# Changing an antibody Fv against a DUF1876 domain-containing protein

The target is a DUF1876 domain-containing protein from *Catellatospora*.

Target sequence: MANRTRWIIELDIEEDSEERSTYAVARLRRDGAVLEATGTAHRHPRDLDLARVGDDLAAARALVELASALQTDAGQVLEKFGANPPPQP

Starting design, an antibody Fv with residues numbered sequentially along each chain: VH: QVQLVQSGAEVKKPGSSVKVSCKASGGSISDLAISWVRQAPGQGLEWMGGISLSFDLLNYAQKFQGRVTITADESTSTAYMELSSLRSEDTAVYYCARHLRAASLHVFDVWGQGTTVTVSS VL: QSVLTQPPSVSEAPRQRVTISCSGSSSNIGINKVNWYQQLPGKAPKLLIYYNDERPSGVSDRFSGSKSGTSASLAISGLQSEDEADYYCAAYDSSLDAAVFGGGTQLTVL

Predicted starting complex, target first:
């Protein structure tokens, strides 16, 4: 049987109407380590006050940062064992 | 705007426990995440653990696992840190600190005044 | 021994610029953002810089932060006697699942 792994990414979202800002934290727990990344969305006073847009943008930015952390970690592991990282497109 | 006020100094015997309180004003503890950080005399800062009720987060530094208990009481807007099986090495100033965001456990933007705990025979 | 390494002390003349280094590893500074705290004598720490280079409201733009690889630096320009304090770098460590601090740097303004 092949090994199978499920990862769960938790997104915690906090809205601050006073600052017109939305903050997201993305968290991944795997192999005894935790990766944590954040994203922020700021709303101009003239923009539509749609909470979901702020949530989506902050969450997306947090997920991009988490993906970057995964890539950095993978590159550091490969360098430690004398292998080059796979080429990126 | 948010202020953290801690309980007073404690003198404890080895083997006993101490429970330090941290009352939040200008905001509700249920909307905050709180960490505990200690500083032994002449030493640096050491993170002990943190709690966020909003996001059901509770985490302890491995060094204190099994000796530390962190809780929060929404009705009194107060967080607590209890450290058991005290040793002389536990003599320190204990700080509570608010996280910059309730979901982020690792950036501390508001600090309590500190509580001195002295462990001696 | 602290997880992050800082020089124990630095000094510089008034109105000059000083930098404080912070060295970590791939599990902390390498993949996570760096924060800096100022601790005045007898006082609680105060957040000075977060997310590598962001300043909280009320922190002077004389303070700036940067990160490269597994190291970070705090820069203070226009040094004033009020800047004499201990400075701590901090980061999340993914392997320890914990906030970790440097050992602190005592700044003297001569």
């Amino acid at each position: 049987m092949a090994n199978r792994t499920r990862w769960i990414i938790e997104l915690d979202i906090e809205e601050d109407s006073e600052e017109r800002s939305t903050y997201a934290v993305a968290r991944l727990r795997r192999d005894g380590a935790v990766l944590e990344a954040t994203g922020t969305a700021h709303r101009h006073p003239r923009d539509l006050d749609l909470a979901r847009v702020g949530d989506d943008l902050a969450a997306a930015r947090a997920l991009v940062e988490l993906a970057s952390a995964l890539q950095t970690d993978a590159g550091q592991v490969l360098e430690k064992f004398g292998a080059n990282p796979p080429p990126q497109p | 705007q948010v202020q953290l006020v801690q309980s007073g100094a404690e003198v404890k015997k080895p083997g006993s426990s101490v429970k330090v309180s941290c009352k939040a004003s200008g905001g509700s503890i249920s909307d905050l995440a709180i960490s505990w950080v200690r500083q032994a005399p002449g030493q640096g800062l050491e993170w002990m653990g943190g709690i966020s009720l909003s996001f059901d987060l509770l985490n302890y530094a491995q060094k204190f696992q099994g000796r530390v208990t962190i809780t929060a009481d929404e009705s009194t807007s107060t967080a607590y840190m209890e450290l058991s099986s005290l040793r002389s090495e536990d003599t320190a100033v204990y700080y509570c600190a608010r996280h910059l965001r309730a979901a982020s456990l690792h950036v501390f933007d508001v600090w309590g005044q500190g509580t001195t705990v002295t462990v001696s025979s | 021994q602290s997880v992050l390494t800082q020089p124990p002390s630095v000094s510089e003349a008034p109105r000059q610029r000083v930098t404080i280094s912070c060295s970590g590893s791939s599990s902390n500074i390498g993949i996570n953002k760096v924060n800096w705290y100022q601790q005045l004598p007898g006082k609680a720490p105060k957040l000075l810089i977060y997310y590598n280079d962001e300043r909280p409201s009320g922190v002077s733009d004389r303070f700036s932060g940067s990160k490269s690889g597994t190291s970070a630096s705090l820069a203070i320009s226009g040094l004033q006697s009020e800047d004499e304090a201990d400075y701590y770098c901090a980061a999340y460590d993914s392997s320890l699942d914990a906030a970790v601090f440097g050992g602190g740097t005592q700044l003297t303004v001569l």

Nothing here has been tested in an assay: the structures, and every effect on binding, are a model's predictions.

## 1. Heavy-chain Ala103 and light-chain Ser94

What happens when heavy-chain alanine 103 to phenylalanine, in CDR-H3, is combined with light-chain serine 94 to threonine, in CDR-L3?

The mutant is predicted to bind much worse, so the starting design remains the working design. Ala103 lies against target Asp12 and Val25, and its backbone hydrogen-bonds to target Arg27. Ser94 hydrogen-bonds to the backbone of target Val34 through both its side chain and its own backbone. The model finds no reliable placement for the mutant, so its new contacts can't be read. Phenylalanine is much bulkier than alanine and may crowd this spot, though the trial doesn't separate the two changes.

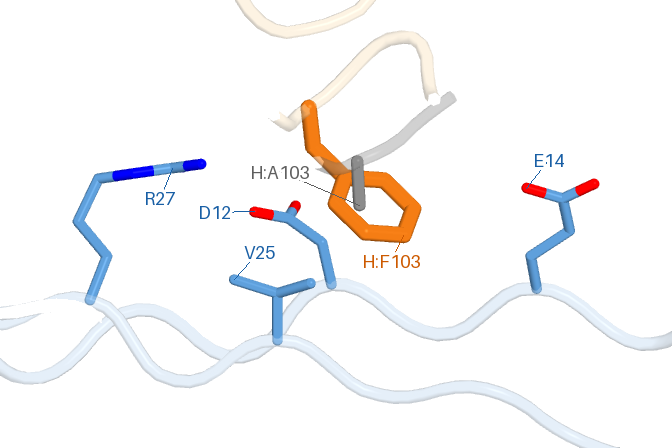
Heavy-chain alanine 103 to phenylalanine, with target Asp12, Glu14, Val25 and Arg27; the old side chain is gray, the new one orange and the target's residues blue. The close-ups each come from a single predicted structure, whose polar contacts are dashed; some don't hold up in repeat predictions, and the text doesn't count them.

## 2. Heavy-chain Leu57, light-chain Tyr92 and Asp97

Can the working design take three changes at once: heavy-chain leucine 57 to glycine in CDR-H2, with light-chain tyrosine 92 to threonine and aspartate 97 to serine in CDR-L3?

Binding is predicted to be much worse, and the working design stands. Leu57 only grazes target Arg27, but the light-chain pair does more: Tyr92 rests on target Val34 and Glu36, while Asp97 forms a salt bridge with target Arg29 and touches Val34. The mutant's position is too uncertain to show what replaces these contacts. One likely cost is charge, since serine has none to pair with Arg29.

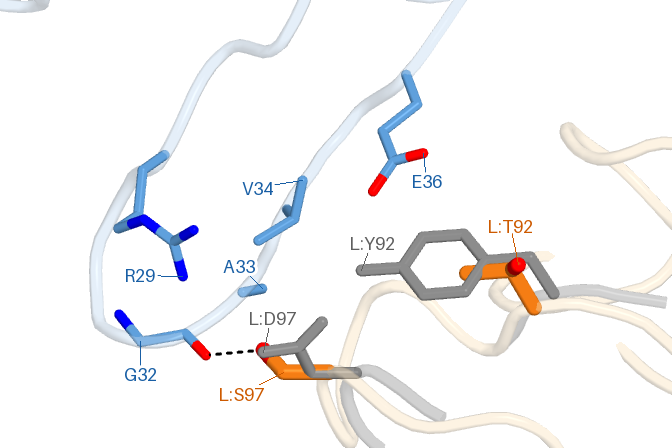
Light-chain aspartate 97 to serine and tyrosine 92 to threonine, with target Arg29, Gly32, Ala33, Val34 and Glu36.

## 3. Heavy-chain Ala102 and Val107

How does CDR-H3 respond to heavy-chain alanine 102 to proline together with valine 107 to aspartate?

This mutant is predicted to bind worse than the working design, which is kept. Ala102 hydrogen-bonds to target Glu14 through its backbone, whereas Val107 has no lasting contact with the target. No dependable pose emerges for the mutant. Proline's backbone has less capacity for hydrogen bonding than alanine's, so the link to Glu14 may suffer; what Asp107 contributes is unknown.

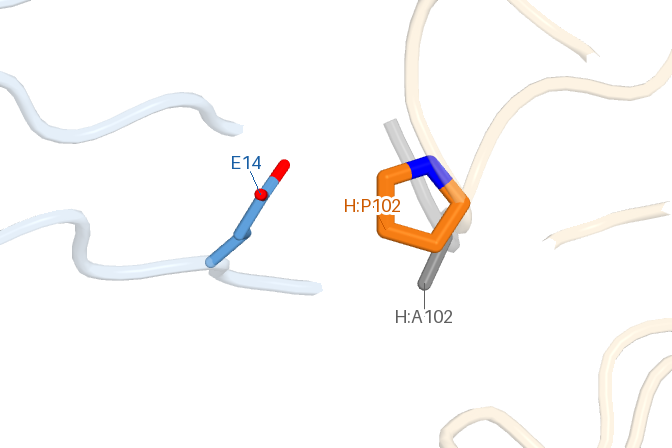
Heavy-chain alanine 102 to proline, with target Glu14.

## 4. Light-chain Ile31, Tyr92 and Asp97

What if the light chain alone changes, with isoleucine 31 to valine in CDR-L1, and tyrosine 92 to glutamate and aspartate 97 to asparagine in CDR-L3?

Much worse binding is predicted, and the working design is unchanged. Ile31 sits against target Leu35, Thr72 and Asp73. Tyr92 covers Val34 and Glu36, and Asp97 pairs with Arg29. The model can't place the mutant with confidence. Glutamate at 92 would bring a negative charge towards target Glu36, a plausible source of repulsion, but the three changes can't be judged apart.

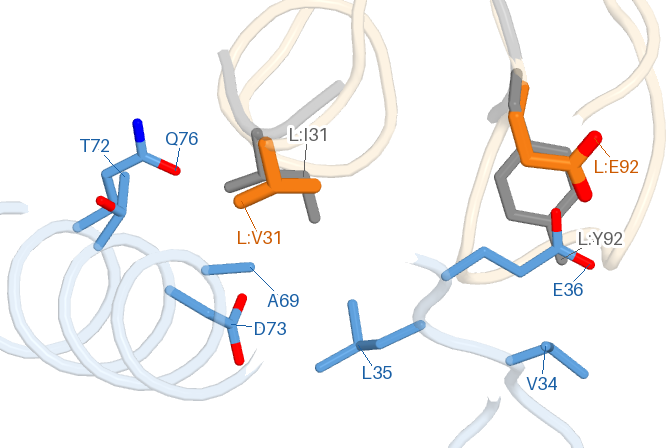
Light-chain isoleucine 31 to valine and tyrosine 92 to glutamate, with target Val34, Leu35, Glu36, Ala69, Thr72, Asp73 and Gln76.

## 5. Heavy-chain Ala103 and light-chain Ser95

Does a branched aliphatic side chain suit CDR-H3, when heavy-chain alanine 103 to isoleucine is paired with light-chain serine 95 to alanine in CDR-L3?

The model predicts much worse binding, leaving the working design in place. Ala103 is the small residue resting on target Asp12 and Val25, with its backbone bonded to Arg27. Ser95 makes only slight contact with target Gly32 and Ala33. The mutant's pose is again unresolved. Isoleucine, like phenylalanine, is larger than alanine, so crowding is a reasonable inference, not a demonstrated cause.

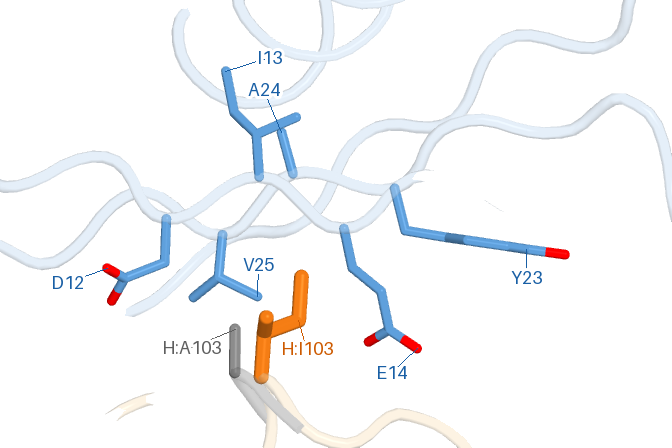
Heavy-chain alanine 103 to isoleucine, with target Asp12, Ile13, Glu14, Tyr23, Ala24 and Val25.

## 6. Heavy-chain Arg101 and Ser104, light-chain Asp97

What follows from heavy-chain arginine 101 to leucine and serine 104 to valine, both in CDR-H3, plus light-chain aspartate 97 to serine in CDR-L3?

Compared with the working design, which is retained, the mutant is predicted to bind much worse. Arg101 hydrogen-bonds to target Tyr23 and lies against it; Ser104 just reaches target Val25; Asp97 pairs with Arg29. No trustworthy arrangement is available for the replacements. Losing the negative charge opposite Arg29 may contribute, but the leucine and valine changes are equally untested on their own.

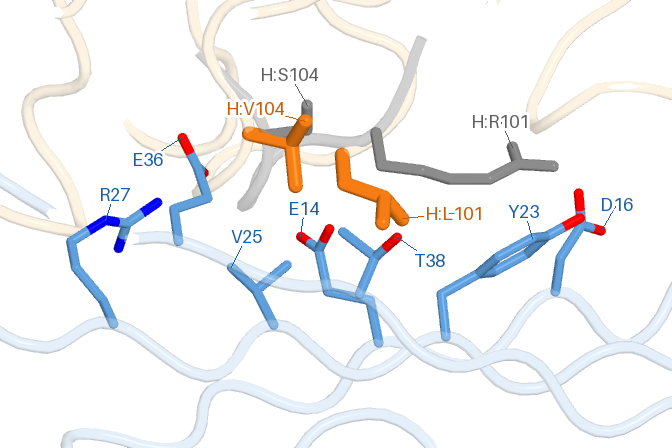
Heavy-chain arginine 101 to leucine and serine 104 to valine, with target Glu14, Asp16, Tyr23, Val25, Arg27, Glu36 and Thr38.

## 7. Heavy-chain Asp31 and Asp109

Can residues away from the direct contacts matter, as with heavy-chain aspartate 31 to asparagine in CDR-H1 and aspartate 109 to lysine in CDR-H3?

This mutant is predicted to bind better and becomes the working design, carrying Asn31 and Lys109 forward. Neither position holds a steady contact with the target before or after the change, so contacts don't explain the gain. Both changes make the binder less negative, which may suit a target surface that includes Asp12, Glu14 and Asp16.

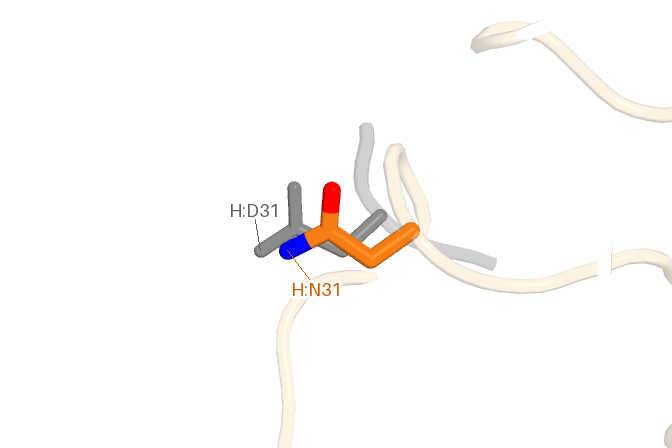
Heavy-chain aspartate 31 to asparagine, with no target residue close enough to be drawn.

## 8. Heavy-chain Arg101 and Ala103

In the new working design, what do heavy-chain arginine 101 to valine and alanine 103 to glycine do together in CDR-H3?

They are predicted to make binding worse, so neither is kept. Arg101 rests on target Tyr23; in a shifted pose, Val101 touches Asp12, Glu14, Tyr23 and Val25. Gly103 loses alanine's side-chain contacts, but its backbone bonds to both Asp12 and Arg27. Nearby, heavy-chain Arg98 gains a salt bridge with Glu14, Leu100 reaches Tyr23 and Ser104 reaches Val25, while Ala102 loses its backbone bond to Glu14. These mixed contacts don't clearly account for the weaker prediction.

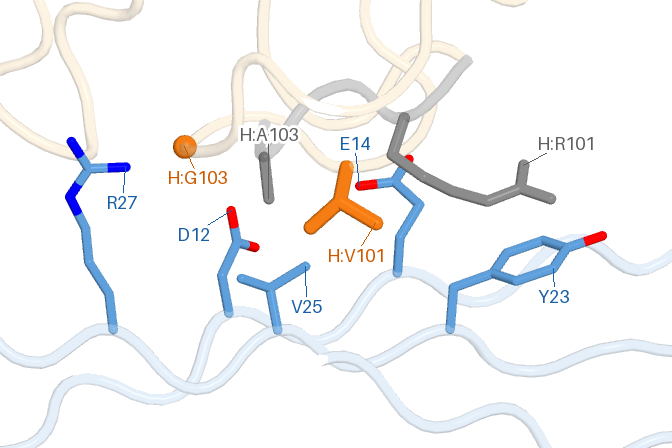
Heavy-chain arginine 101 to valine and alanine 103 to glycine, with target Asp12, Glu14, Tyr23, Val25 and Arg27.

## 9. Heavy-chain Ala103 and light-chain Ser95

How does heavy-chain alanine 103 to glycine in CDR-H3 fare beside light-chain serine 95 to asparagine in CDR-L3?

Predicted binding is much worse, and the working design carries on unchanged. Ala103 contributes its small side chain against Asp12 and Val25 and its backbone bond to Arg27; Ser95 merely skims Gly32 and Ala33. The pose of the mutant is unclear. Glycine removes the side chain that touched the target, which may cost something, but Asn95 could be responsible instead.

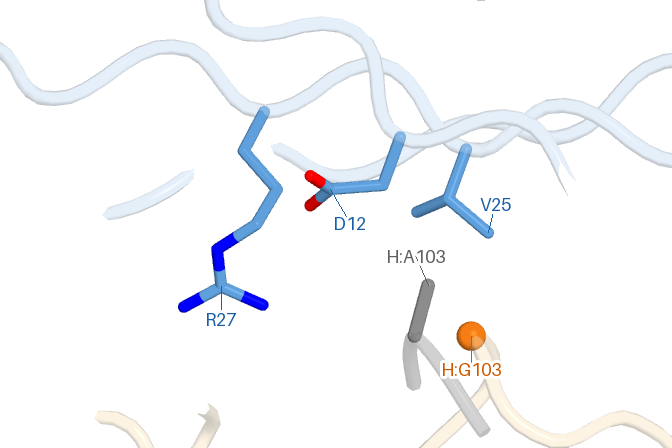
Heavy-chain alanine 103 to glycine, with target Asp12, Val25 and Arg27.

## 10. Heavy-chain Leu57 and light-chain Ser94

Would heavy-chain leucine 57 to isoleucine in CDR-H2 and light-chain serine 94 to phenylalanine in CDR-L3 improve the fit?

No: the mutant is predicted to bind much worse, and the working design remains. Leu57's slight touch on target Arg27 disappears with isoleucine. Ser94's hydrogen bonds to the Val34 backbone also go, leaving Phe94 against target Ala33. Phenylalanine's side chain can't hydrogen-bond as serine's does, which may explain part of the loss.

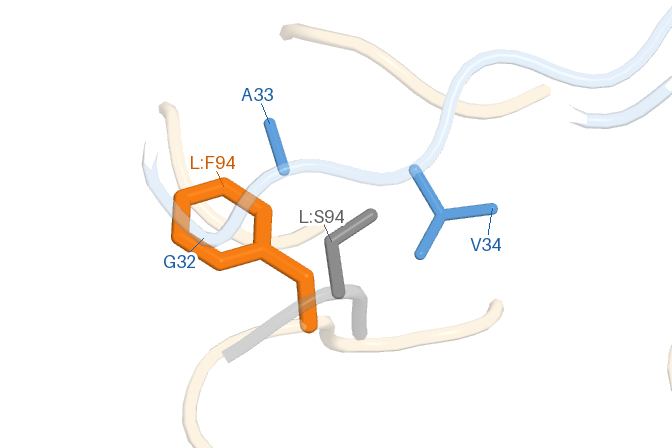
Light-chain serine 94 to phenylalanine, the old binder laid onto the new pose, with target Gly32, Ala33 and Val34.

## 11. Heavy-chain Arg101 and light-chain Gly30

What if heavy-chain arginine 101 to valine in CDR-H3 is joined by light-chain glycine 30 to leucine in CDR-L1?

The pair is predicted to bind better, so Val101 and Leu30 join the working design. The pose shifts. Val101 touches Glu14 as well as Tyr23, and Leu30 settles against target Thr72, where glycine made only faint contact. Heavy-chain Leu100 reaches Tyr23, Lys109 forms a salt bridge with target Glu19, and light-chain Lys33 hydrogen-bonds to the backbone of target Thr38. Tyr92 and Ser94 lose their contacts with Val34, so Ser94's bonds are not indispensable. The opposite charges of Lys109 and Glu19 may help offset that loss.

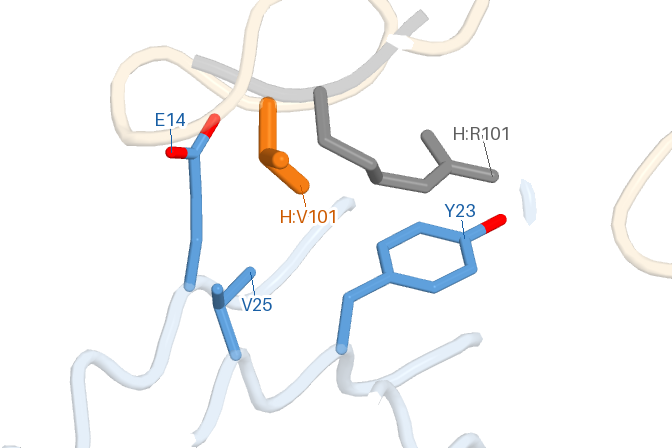
Heavy-chain arginine 101 to valine, with target Glu14, Tyr23 and Val25.

## 12. Heavy-chain His106 and light-chain Glu54

Is there room for heavy-chain histidine 106 to tryptophan in CDR-H3 and light-chain glutamate 54 to lysine in CDR-L2?

Worse binding is predicted, and the working design is kept. His106 rests on target Glu36, which Trp106 scarcely meets. Glu54 hydrogen-bonds to target His42 and lies against it; Lys54 sits on Thr40 instead. Lys109 gains a salt bridge with target Asp16, evidently without making up the difference. The lost hydrogen bond to His42 is a likely contributor.

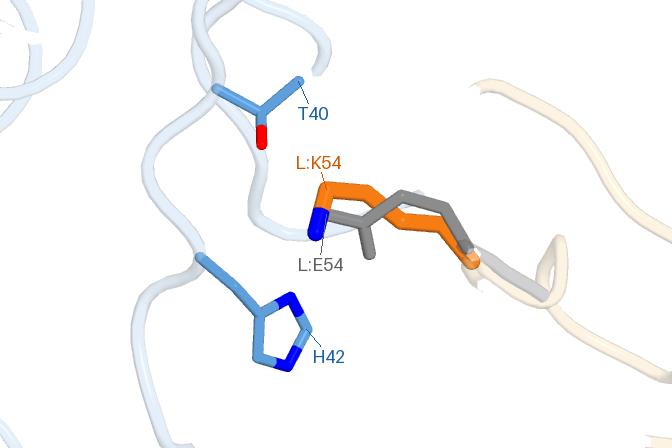
Light-chain glutamate 54 to lysine, with target Thr40 and His42.

## 13. Heavy-chain Ala103 and light-chain Ser57

What becomes of the working design with heavy-chain alanine 103 to glycine in CDR-H3 and light-chain serine 57 to arginine in CDR-L2?

It is predicted to bind much worse, so both changes are set aside. Gly103 keeps the backbone bond to Arg27 but loses the touch on Asp12 and Val25, which Val101 now reaches; Ser104 also meets Val25. Position 57 keeps its backbone bond to Glu19, and Arg57 lies against that residue. However, Arg57 comes near target Arg20, and the Lys109–Glu19 salt bridge and Lys33's bond to Thr38 vanish. Repulsion between the two arginines may play a part.

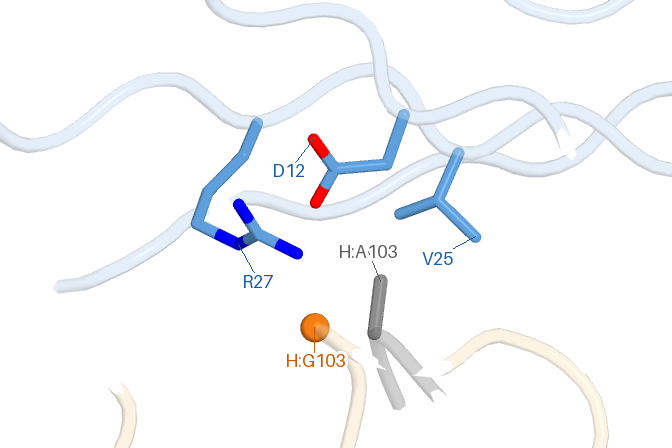
Heavy-chain alanine 103 to glycine, with target Asp12, Val25 and Arg27.

## 14. Light-chain Leu30, Tyr51 and Ser57

How much do the light chain's side chains matter when leucine 30 changes to isoleucine in CDR-L1, with tyrosine 51 to asparagine and serine 57 to alanine in CDR-L2?

The mutant is predicted to bind worse, and the working design holds. Ile30 moves from Thr72 to target Gln76. Asn51 loses tyrosine's contacts with Tyr23 and Thr38, and Ala57 loses the backbone bond to Glu19. As the pose shifts, Lys33 trades its Thr38 bond for a salt bridge with target Glu65, heavy-chain Phe55 meets Glu14 and Tyr92 regains Val34, but Leu100 leaves Tyr23 and Val101 leaves Glu14. Asparagine's lack of an aromatic ring may matter most beside Tyr23.

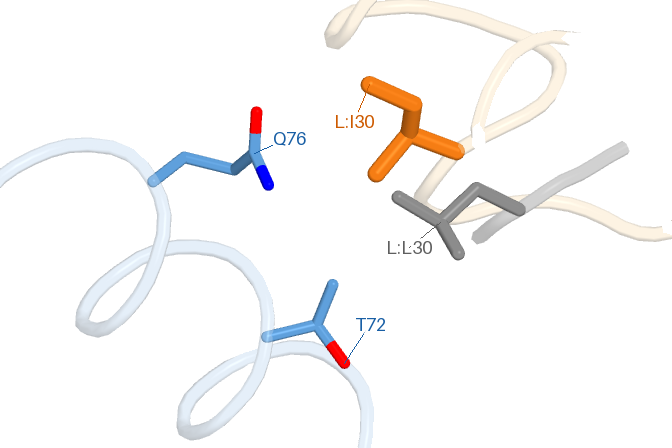
Light-chain leucine 30 to isoleucine, with target Thr72 and Gln76.

## 15. Heavy-chain His99 and Ala103, light-chain Ser57

What does heavy-chain histidine 99 to asparagine do when added to the earlier pair, alanine 103 to glycine in the same CDR-H3 and light-chain serine 57 to arginine in CDR-L2?

All three changes are carried forward, because this mutant is predicted to bind better than the working design. Gly103 retains its backbone bond to Arg27, and Ser104 takes up contact with Val25. Arg57 rests on target Glu18 while its backbone still bonds to Glu19. Lys109 adds salt bridges with Asp16 and Glu18, though His106 no longer lies against Glu36. The opposite charges gathered here probably help. Only Asn99 separates this mutant from the one in trial 13, so it makes the difference in that setting; yet it has no steady target contact, and how it acts is unexplained.

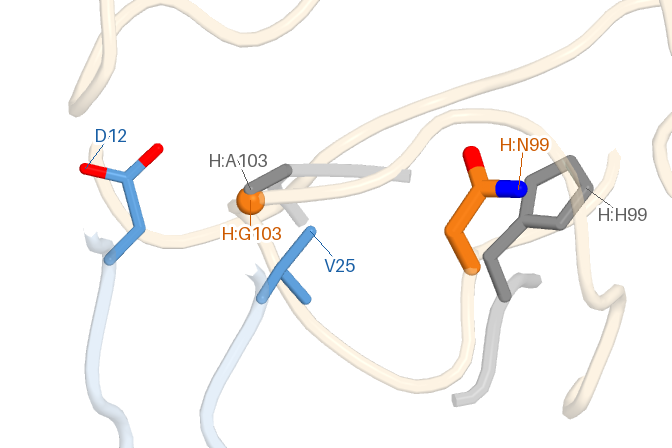
Heavy-chain alanine 103 to glycine and histidine 99 to asparagine, with target Asp12 and Val25.

## The overall best

The last mutant is the overall best, predicted to bind much better than the starting design. It carries heavy-chain Asn31, Asn99, Val101, Gly103 and Lys109, and light-chain Leu30 and Arg57.

Final design: VH: QVQLVQSGAEVKKPGSSVKVSCKASGGSISNLAISWVRQAPGQGLEWMGGISLSFDLLNYAQKFQGRVTITADESTSTAYMELSSLRSEDTAVYYCARNLVAGSLHVFKVWGQGTTVTVSS VL: QSVLTQPPSVSEAPRQRVTISCSGSSSNILINKVNWYQQLPGKAPKLLIYYNDERPRGVSDRFSGSKSGTSASLAISGLQSEDEADYYCAAYDSSLDAAVFGGGTQLTVL

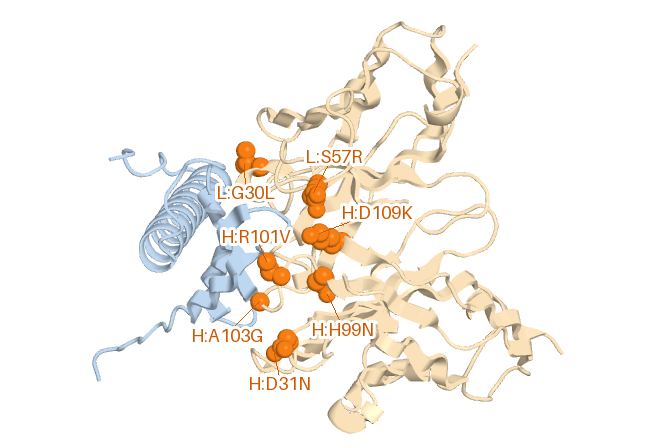
The whole final complex, with the target pale blue, the binder pale orange and the side chains that differ from the start shown as orange spheres.

## What this target wants from a binder

The predictions favor positive charge facing the target's acidic stretch. In the final model, heavy-chain Lys109 pairs with Asp16, Glu18 and Glu19, Arg98 pairs with Glu14, and light-chain Arg57 rests on Glu18. Context matters: Arg57 appears in both a much worse mutant and the best one.

At the centre of CDR-H3, the predictions favor a compact residue at 103, whose backbone bonds to Arg27. Phenylalanine and isoleucine there both accompany much worse predictions, always beside another change. Glycine succeeds only with Asn99 present. At 101, valine can serve against Glu14 and Tyr23, but its partners decide the outcome. Proline at 102 is best avoided, given the backbone bond to Glu14, though it was tried only with Asp107.

On the light chain, a greasy leucine at 30 suits Thr72, and Ile31 lies against Ala69 and Thr72. Lys33 serves Thr38 and Glu65. Tyrosines at 50 and 51 meet Tyr23, and Glu54 bonds to His42; replacing Tyr51 or Glu54 goes with worse predictions, in combination with other changes. Tyr92, which bonds to the Val34 backbone and rests on Glu36, is best kept aromatic. Asp97 is also best kept: every mutant that neutralizes it is predicted to bind much worse. Its reason is less certain, because the final model shows it touching Val34 without the earlier salt bridge to Arg29.

Most changes were made in groups, so these are leanings, not rules. The safest lesson is to judge a change in the company it keeps.